The binder covers a mixed surface on a cell surface protein from Clostridioides difficile: an exposed strand edge, a largely hydrophobic patch beside it, and the surrounding helices and loops. The starting design, a 79-residue minibinder, pairs its third strand with that edge and lays its first helix across the patch.

Target sequence: MVGVSPVPVYAIGGESTLSDYIVSRYRATRIGGVDRYQTNKNVIEKFYNGAKEFYITSGDDLVYALVASPLAKNAPVVLVSNKSDKSILSGASKVTAIGISDKSIIEQCLDAVKK

Starting design: MKFELEIRLYAKDGYVLAEFRVRTDRSVGRMRILYSKDEADVAYALQVLKAFLQENGVPLNDKQYRVIMRMFRRSLESQ

The predicted pose of the binder on its target:
Amino acid sequence: MVGVSPVPVYAIGGESTLSDYIVSRYRATRIGGVDRYQTNKNVIEKFYNGAKEFYITSGDDLVYALVASPLAKNAPVVLVSNKSDKSILSGASKVTAIGISDKSIIEQCLDAVKK
Amino acid sequence: MKFELEIRLYAKDGYVLAEFRVRTDRSVGRMRILYSKDEADVAYALQVLKAFLQENGVPLNDKQYRVIMRMFRRSLESQ
């Protein structure tokens, strides 16, 4: 290659938080979706491709997502709520919940693992 | 294991530019990300950093992770 290889630049988040103008100014690749749950899924698909173990935590109270990072050293953290897409969990071998007491969310996650 | 890790956060108007650089005996890694100051986006930036460290074989202990978390949380307080 002639010249210096470029350092990859990723723009994390959707257009409502990071405009296309900013993304193109840095020649970044956008990793993000229409909401925090889709952005989380896209981040995991890009940077943790092939993961089989996951932590799950609330997308409505992000203190748990921040606290989970030391506990989840080897596995990505999936944000969940009652209405969120849980398909990223399909085929998981292990799922660990952090700060989730809602049984309906837990059952939805277990159902998603089986699909 | 010996490593050098550099994290630089440049607060901008409404977003942060983060630069990650690591050097170990066996690898050199570099990455830049942009994220908004929304708390969800900061949580994603931490997950991206974790993946970057794993890819480059960099083990951090809990104390080091807490220092990094404080650094990222302070990026929410800058305007």
């Amino acid at each position: 290659m002639v010249g210096v290889s470029p350092v990859p630049v990723y723009a994390i988040g959707g257009e409502s938080t990071l405009s296309d103008y900013i993304v193109s100014r840095y020649r970044a690749t956008r990793i993000g979706g229409v909401d925090r749950y889709q952005t989380n899924k896209n981040v995991i698909e890009k940077f943790y491709n092939g993961a089989k173990e996951f932590y799950i935590t609330s997308g409505d109270d992000l203190v748990y997502a921040l606290v989970a990072s030391p506990l989840a050293k080897n596995a990505p953290v999936v944000l969940v709520s009652n209405k969120s897409d849980k398909s990223i969990l399909s085929g998981a071998s292990k799922v660990t919940a952090i700060g989730i007491s809602d049984k309906s969310i837990i059952e939805q996650c277990l159902d998603a693992v089986k699909k | 294991m010996k490593f050098e890790l550099e994290i630089r956060l440049y607060a901008k108007d409404g977003y942060v530019l983060a630069e990650f650089r690591v050097r170990t005996d066996r690898s050199v890694g570099r990455m830049r990300i942009l994220y908004s100051k929304d708390e969800a986006d900061v949580a994603y930036a931490l997950q991206v950093l974790k993946a970057f460290l794993q890819e480059n074989g960099v083990p951090l202990n809990d104390k080091q992770y807490r220092v990094i978390m404080r650094m990222f949380r302070r990026s929410l307080e800058s305007q």

Every structure and effect on binding described here is computed, not measured. Each candidate is made from, and compared with, the parent sequence, meaning the best design so far.

## Positions 32 and 34

What do Arg32Lys and Leu34Ile do in the binder's third strand?

They are predicted to improve binding. Both positions keep their backbone hydrogen bonds to the target's strand edge. Ile34 gives up target Val9 but reaches Leu18 and Ile22, and its branched side chain may suit a strand, though neither mutation is tested alone. Both are carried forward into the parent sequence.

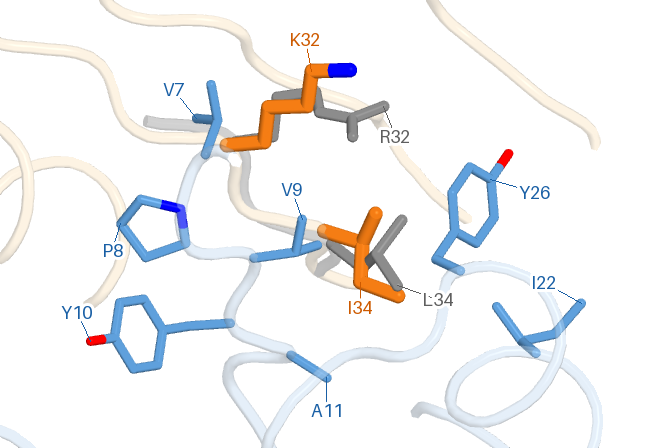
Arg32Lys and Leu34Ile near target Val9, Tyr10, Ile22 and Tyr26, with old side chains gray, new ones orange and target residues blue. Here and below, any dashes link polar atoms that lie close in one sampled model; the text follows the consensus of the predictions, so the two can differ.

## Positions 33 and 35

How does the same strand take Ile33Val with Tyr35Val?

Computed binding goes down. Val33 still meets target Ile12, and position 35 remains at the fringe, but binder Ile34 loses target Ile22 and binder Val48 loses target Ile12. The smaller side chains may loosen the packing nearby.

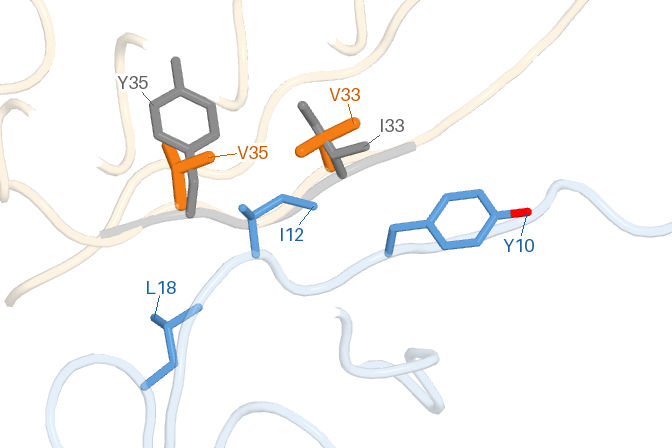
Ile33Val and Tyr35Val beside target Tyr10, Ile12 and Leu18.

## Positions 30 and 48

What about Arg30Ser in the strand and Val48Leu in the first helix?

This candidate is a poorer predicted binder. Ser30 stays against target Val7, and Leu48 adds target Val43 to Ile12 and Phe47. Binder Asp41, however, loses its hydrogen bond to target Thr17, perhaps because the helix shifts to accommodate leucine.

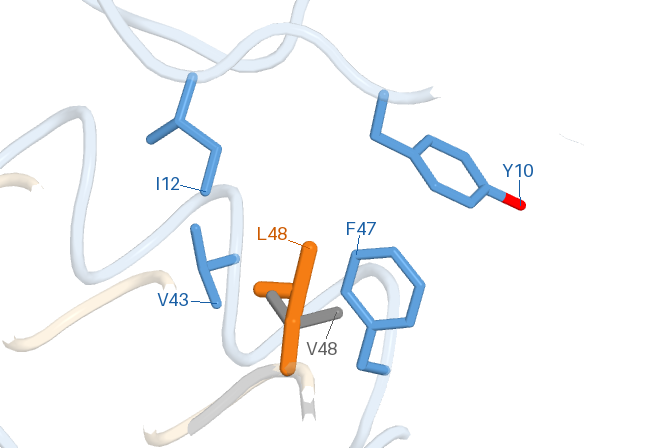
Val48Leu among target Ile12, Val43 and Phe47.

## Positions 40 and 47

What happens when Ala40Gly and Gln47Asn trim the first helix's side chains?

The pair is predicted to impair binding. Asn47 preserves the hydrogen bonds to target Tyr48 and Val77 but rests against Pro76 instead of Val77. Position 40 hardly meets the target either way. Both new residues generally favor helices less, which may contribute.

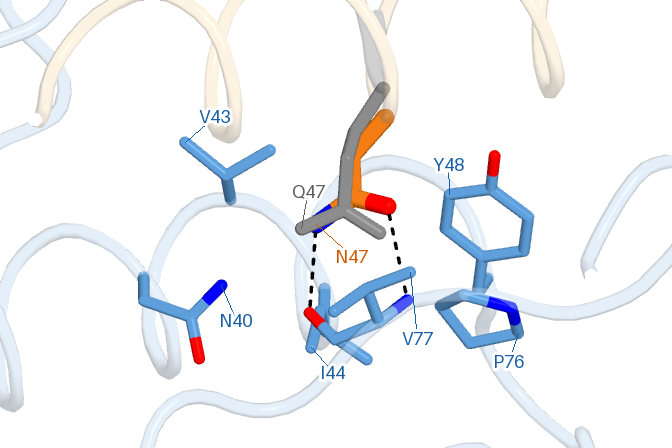
Gln47Asn near target Tyr48, Pro76 and Val77.

## Positions 31 and 44

Do Met31Thr in the strand and Tyr44Trp in the first helix make a difference?

Computed binding stays about the same, so the parent sequence stands. The shorter Thr31 loses target Phe47. Trp44 retains the hydrogen bond to target Arg36's backbone and trades Ile12 and Val43 for Val63. New helix contacts with target Tyr64 and Val67 may offset the losses.

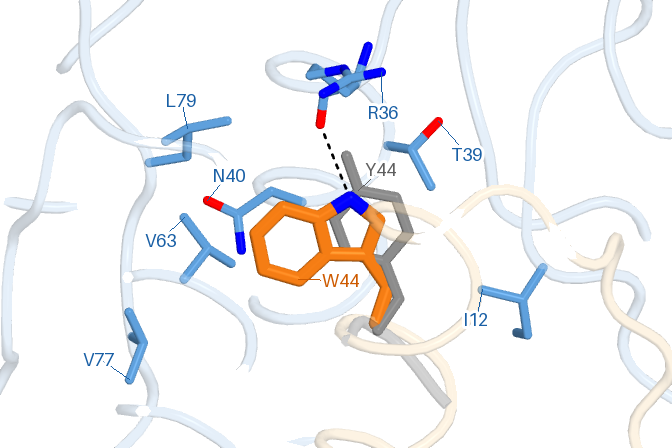
Tyr44Trp with target Arg36, Thr39, Asn40, Val63 and Leu79.

## Positions 30 and 47

How does Arg30Pro fare alongside Gln47Leu?

The candidate comes out behind in the prediction. Pro30 still touches target Val7. Leu47 finds target Val43, Ile44, Tyr48 and Pro76, but cannot make glutamine's hydrogen bond to the Val77 backbone. Extra hydrophobic contact may not repay that loss, and proline may also strain the strand.

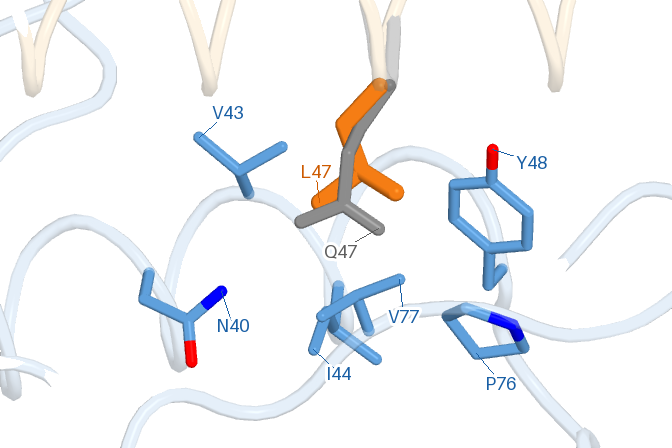
Gln47Leu beside target Val43, Ile44, Tyr48, Pro76 and Val77.

## Positions 32 and 44

What follows from Lys32Pro and Tyr44Phe?

Predicted binding is essentially unchanged, and neither is kept. Proline has no amide hydrogen, and position 32 loses its backbone bond to target Pro8 while gaining contact with Val7. Phe44 loses the bond to target Arg36 and contact with Ile12 and Val43, but its remaining packing apparently suffices.

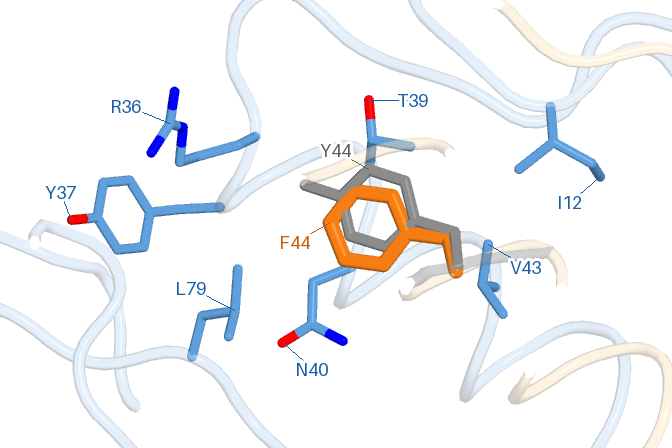
Tyr44Phe among target Arg36, Thr39, Asn40 and Leu79.

## Positions 33 and 44

What if Tyr44Trp comes with Ile33Phe?

Computed binding goes down sharply. Phe33 adds target Tyr10 to Ile12, while Trp44 loses target Arg36 and Val43. Because tryptophan is tolerated alongside Met31Thr, suspicion falls on Phe33, or on two bulky rings competing for room around target Ile12.

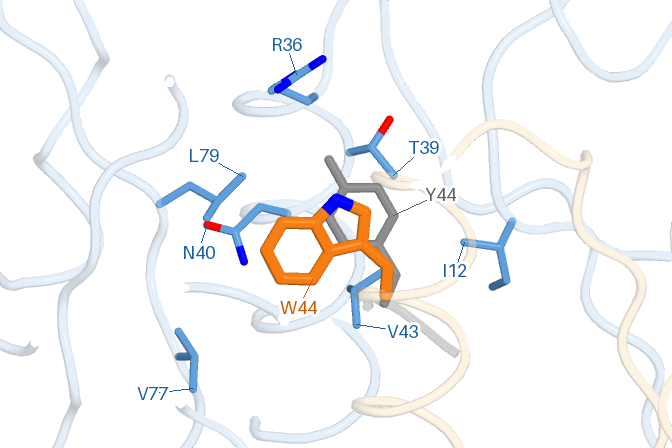
Tyr44Trp near target Ile12, Thr39, Asn40 and Leu79.

## Positions 33 and 44 again

And if Ile33Phe comes with Tyr44Arg?

This candidate is predicted to bind far worse. Phe33 again touches target Tyr10 and Ile12, while Arg44 retains only target Ile12 and Thr39. The shared Phe33 is a plausible cause, although placing a charge in a partly hydrophobic site could also be costly.

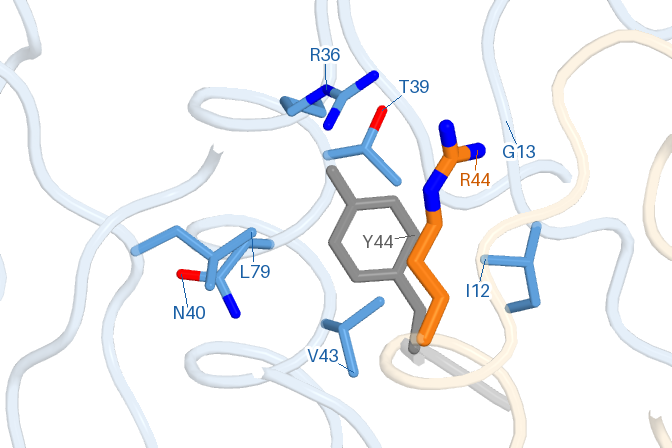
Tyr44Arg with target Ile12, Arg36 and Thr39.

## Positions 39 and 48

How does the first helix respond to Glu39Val and Val48Leu?

The mutations are predicted to impair binding. Val39 meets target Val63 in place of Leu62, and Leu48 adds target Tyr10 and Val43. Binder Ser36 and Asp41 both let go of target Thr17, so leucine's wider reach again coincides with losses elsewhere.

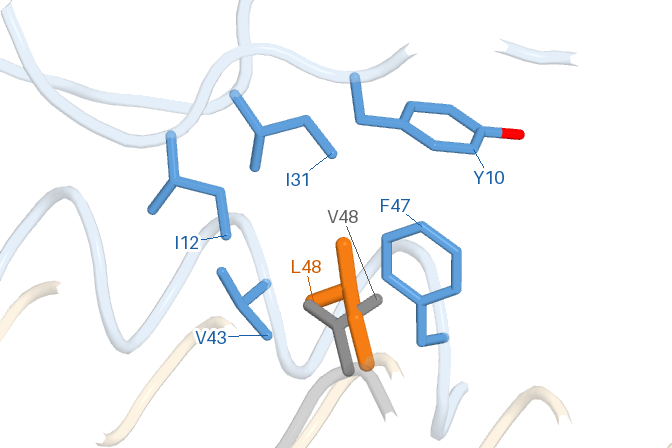
Val48Leu beside target Tyr10, Ile12, Val43 and Phe47.

## Positions 39 and 47

Where do Glu39Ala and Gln47Phe leave the design?

It comes out behind in the prediction. Ala39 only grazes target Leu62. Phe47 lies against target Val77 but cannot hydrogen-bond to its backbone, which suggests, as the leucine variant does, that glutamine's polar tip is useful here.

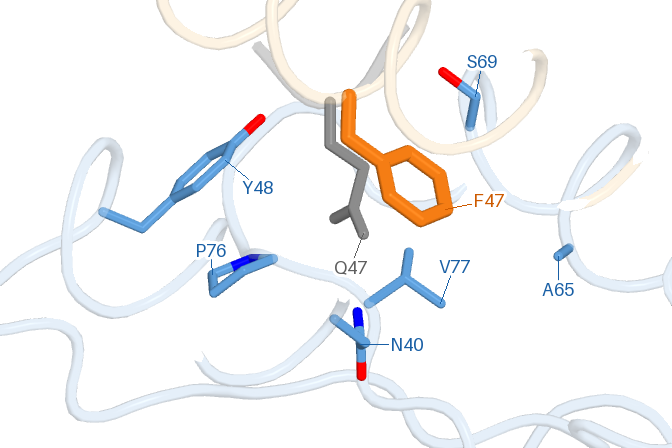
Gln47Phe near target Tyr48, Pro76 and Val77.

## Positions 36 and 48

What is the effect of Ser36Asn, in the loop after the third strand, with Val48Phe?

The result is a much poorer predicted binder. Asn36 keeps contact with target Thr17, and Phe48 adds target Tyr10, Ile31 and Val43. Yet binder Ile34, Asp41 and Lys50 lose contacts, suggesting that the ring is too large and displaces its surroundings.

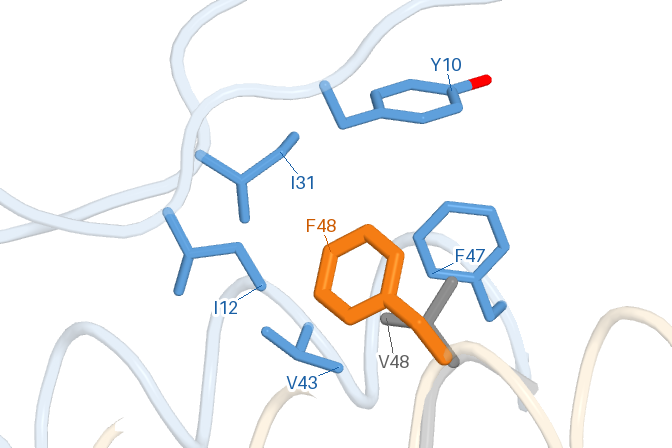
Val48Phe among target Tyr10, Ile12, Ile31, Val43 and Phe47.

## Positions 51 and 65

What do Ala51Met in the first helix and Tyr65Met in the second bring?

Computed binding goes down. Met51 still lies against target Phe47 and Tyr48, but its backbone hydrogen bond to Tyr48 disappears. Met65 gains target Pro70, where tyrosine has no consistent partner. Alanine's small size may be what lets the first helix sit close.

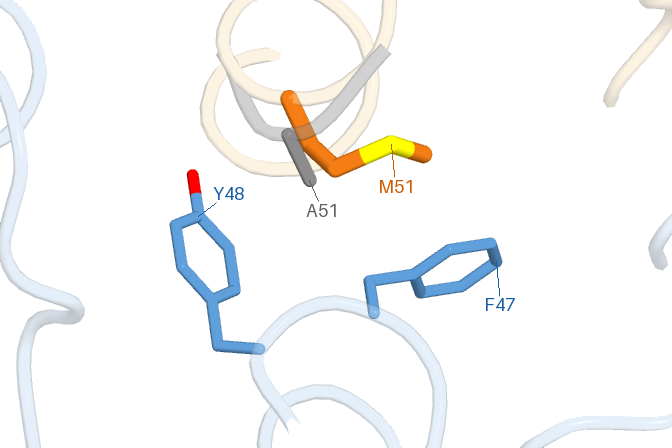
Ala51Met against target Phe47 and Tyr48.

## Positions 40 and 44

How do Ala40Ser and Tyr44Met compare with the parent sequence?

They come out about level in the prediction and are not retained. Met44 keeps target Asn40, Val43 and Leu79 but loses Ile12, Arg36 and Thr39, while Ser40 settles against Arg36. An aromatic ring at 44 seems dispensable in this pairing.

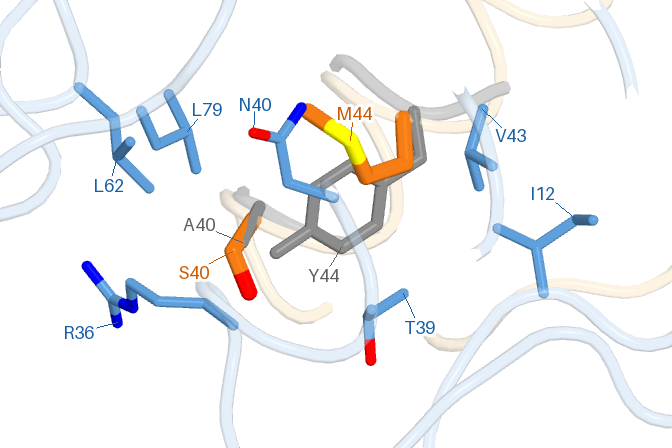
Ala40Ser and Tyr44Met with target Arg36, Asn40, Val43 and Leu79.

## Positions 35 and 48

What about Tyr35Phe in the strand and Val48Ile in the first helix?

Computed binding goes up, and both mutations join the parent sequence. Phe35 rests on target Ile12, which tyrosine only brushes. Ile48 adds target Val43 while keeping Ile12 and Phe47. Together they plausibly fill the hydrophobic patch more snugly, although some neighboring strand and loop contacts are lost.

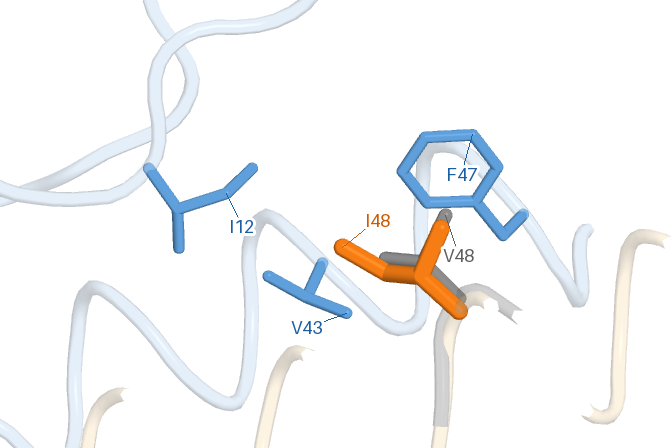
Val48Ile among target Ile12, Val43 and Phe47.

## Positions 33 and 36

How does the design take Ile33Leu and Ser36Pro?

It is predicted to bind worse. Leu33 keeps target Tyr10, and Pro36 presses against target Thr17 and Leu18. However, binder Met31, Lys32 and Glu39 lose target Phe47, Val7 and Leu62, respectively. A stiffer loop or reshaped strand may be responsible.

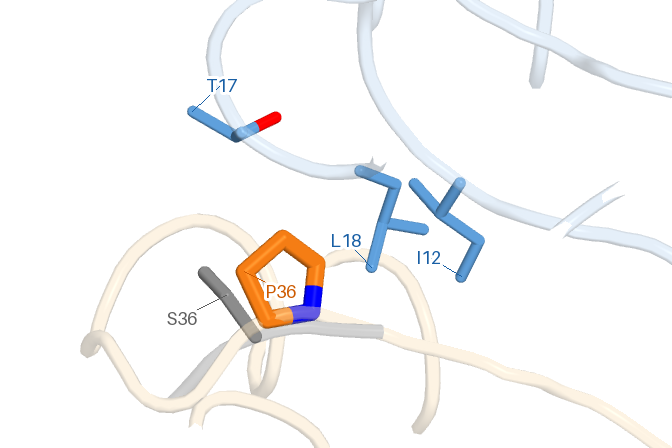
Ser36Pro beside target Ile12, Thr17 and Leu18.

## Positions 50 and 60

What comes of Lys50Arg in the first helix and Leu60Glu in the following loop?

The pair is predicted to impair binding. Arg50 keeps the hydrogen bond to target Ala72's backbone, swaps Ala75 for Ser69 and leaves Tyr48. Glu60 loses the backbone bond to target Lys73, and binder Tyr65 also parts from that lysine. Either mutation could be unsettling the hold on this target loop.

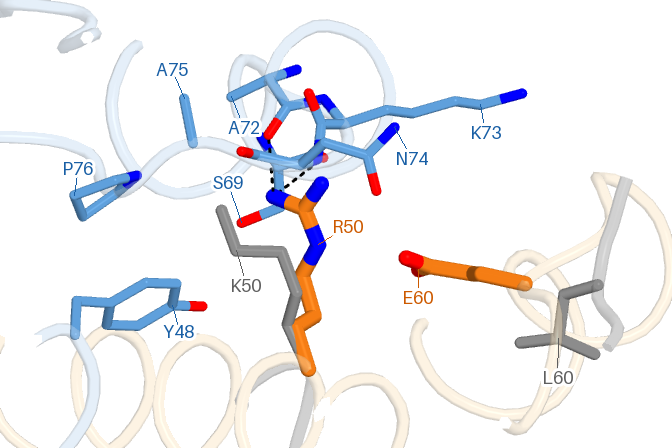
Lys50Arg and Leu60Glu near target Tyr48, Ser69, Ala72, Lys73 and Ala75.

## Positions 40 and 48

What happens with Ala40Leu and the reversal Ile48Val?

Computed binding hardly moves, and the parent sequence stays. Val48 gives up target Val43, while Leu40 reaches target Arg36, Asp60, Val63 and Leu79. The gain may balance the loss, so this candidate does not isolate the value of Ile48.

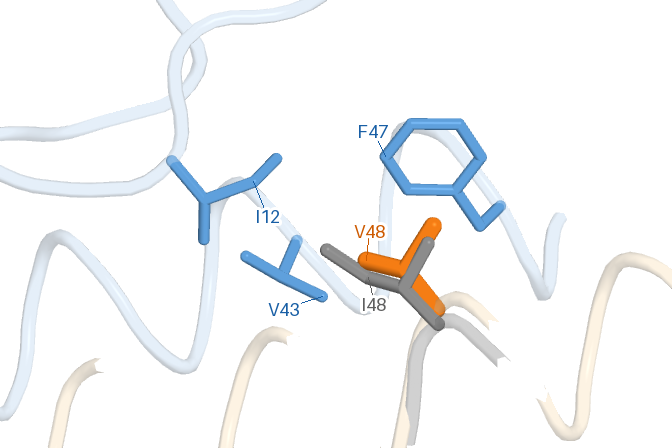
Ile48Val with target Ile12, Val43 and Phe47.

## Positions 41 and 46

What do Asp41Met and Leu46His do in the first helix?

Predicted binding is about the same, and neither is adopted. Asp41 is already marginal at the interface, and Met41 finds no lasting partner. His46 loses target Leu66 but hydrogen-bonds to Ser69, possibly an even exchange.

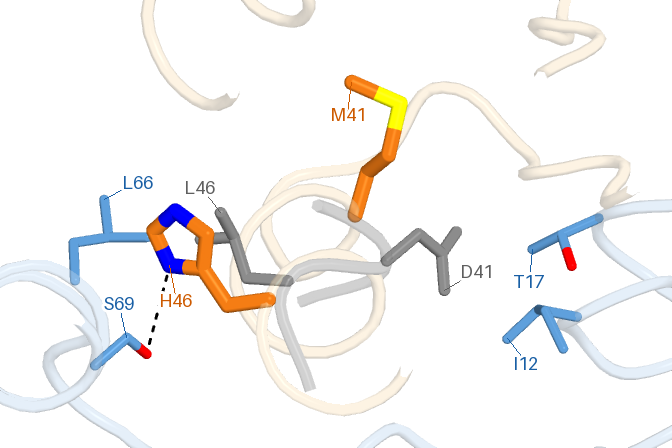
Asp41Met and Leu46His near target Ile12, Thr17, Leu66 and Ser69.

## What the target wants

The best design overall carries Arg32Lys, Leu34Ile, Tyr35Phe and Val48Ile. It is predicted to bind better than the starting design, with a confidently modelled interface.

Final sequence: MKFELEIRLYAKDGYVLAEFRVRTDRSVGRMKIIFSKDEADVAYALQILKAFLQENGVPLNDKQYRVIMRMFRRSLESQ

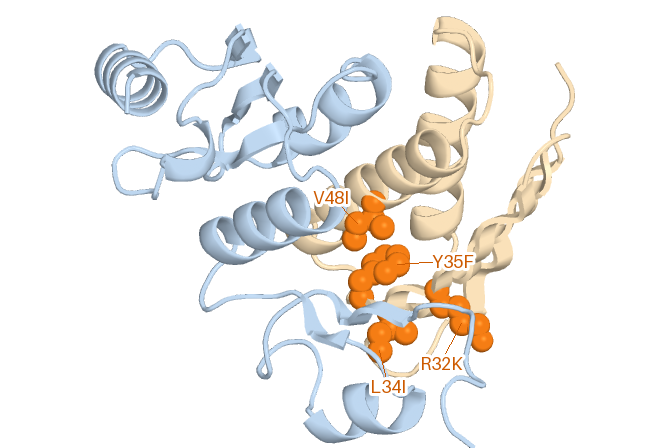
The whole final complex, with the target pale blue, the binder pale orange and side chains that differ from the start as orange spheres.

The predictions favor a binder strand whose backbone at 32 and 34 pairs with target Pro8, Tyr10 and Ile12, next to closely fitted hydrophobic side chains. Isoleucine at binder positions 33, 34 and 48, with phenylalanine at 35, is the favored combination. Binder position 44 covers the area around target Asn40 with tyrosine, and accepts phenylalanine, methionine or tryptophan in some pairings.

Along the first helix, the predictions favor Gln47 and Lys50, whose long polar side chains reach the target backbone at Val77, Ala72 and Ala75, and a small Ala51 against target Phe47 and Tyr48. Binder Leu60, Asp62 and Tyr65 complete the modelled hold on target Lys73.

Because mutations come in pairs, individual blame is an inference. The largest predicted losses accompany phenylalanine at binder position 33 or 48, in one case with arginine at 44. Leucine at 48 and every replacement tried for Ile33 or Gln47 also look best avoided. Added contact alone is a poor guide, since several candidates touch more of the target at the mutated position and are still predicted to bind worse.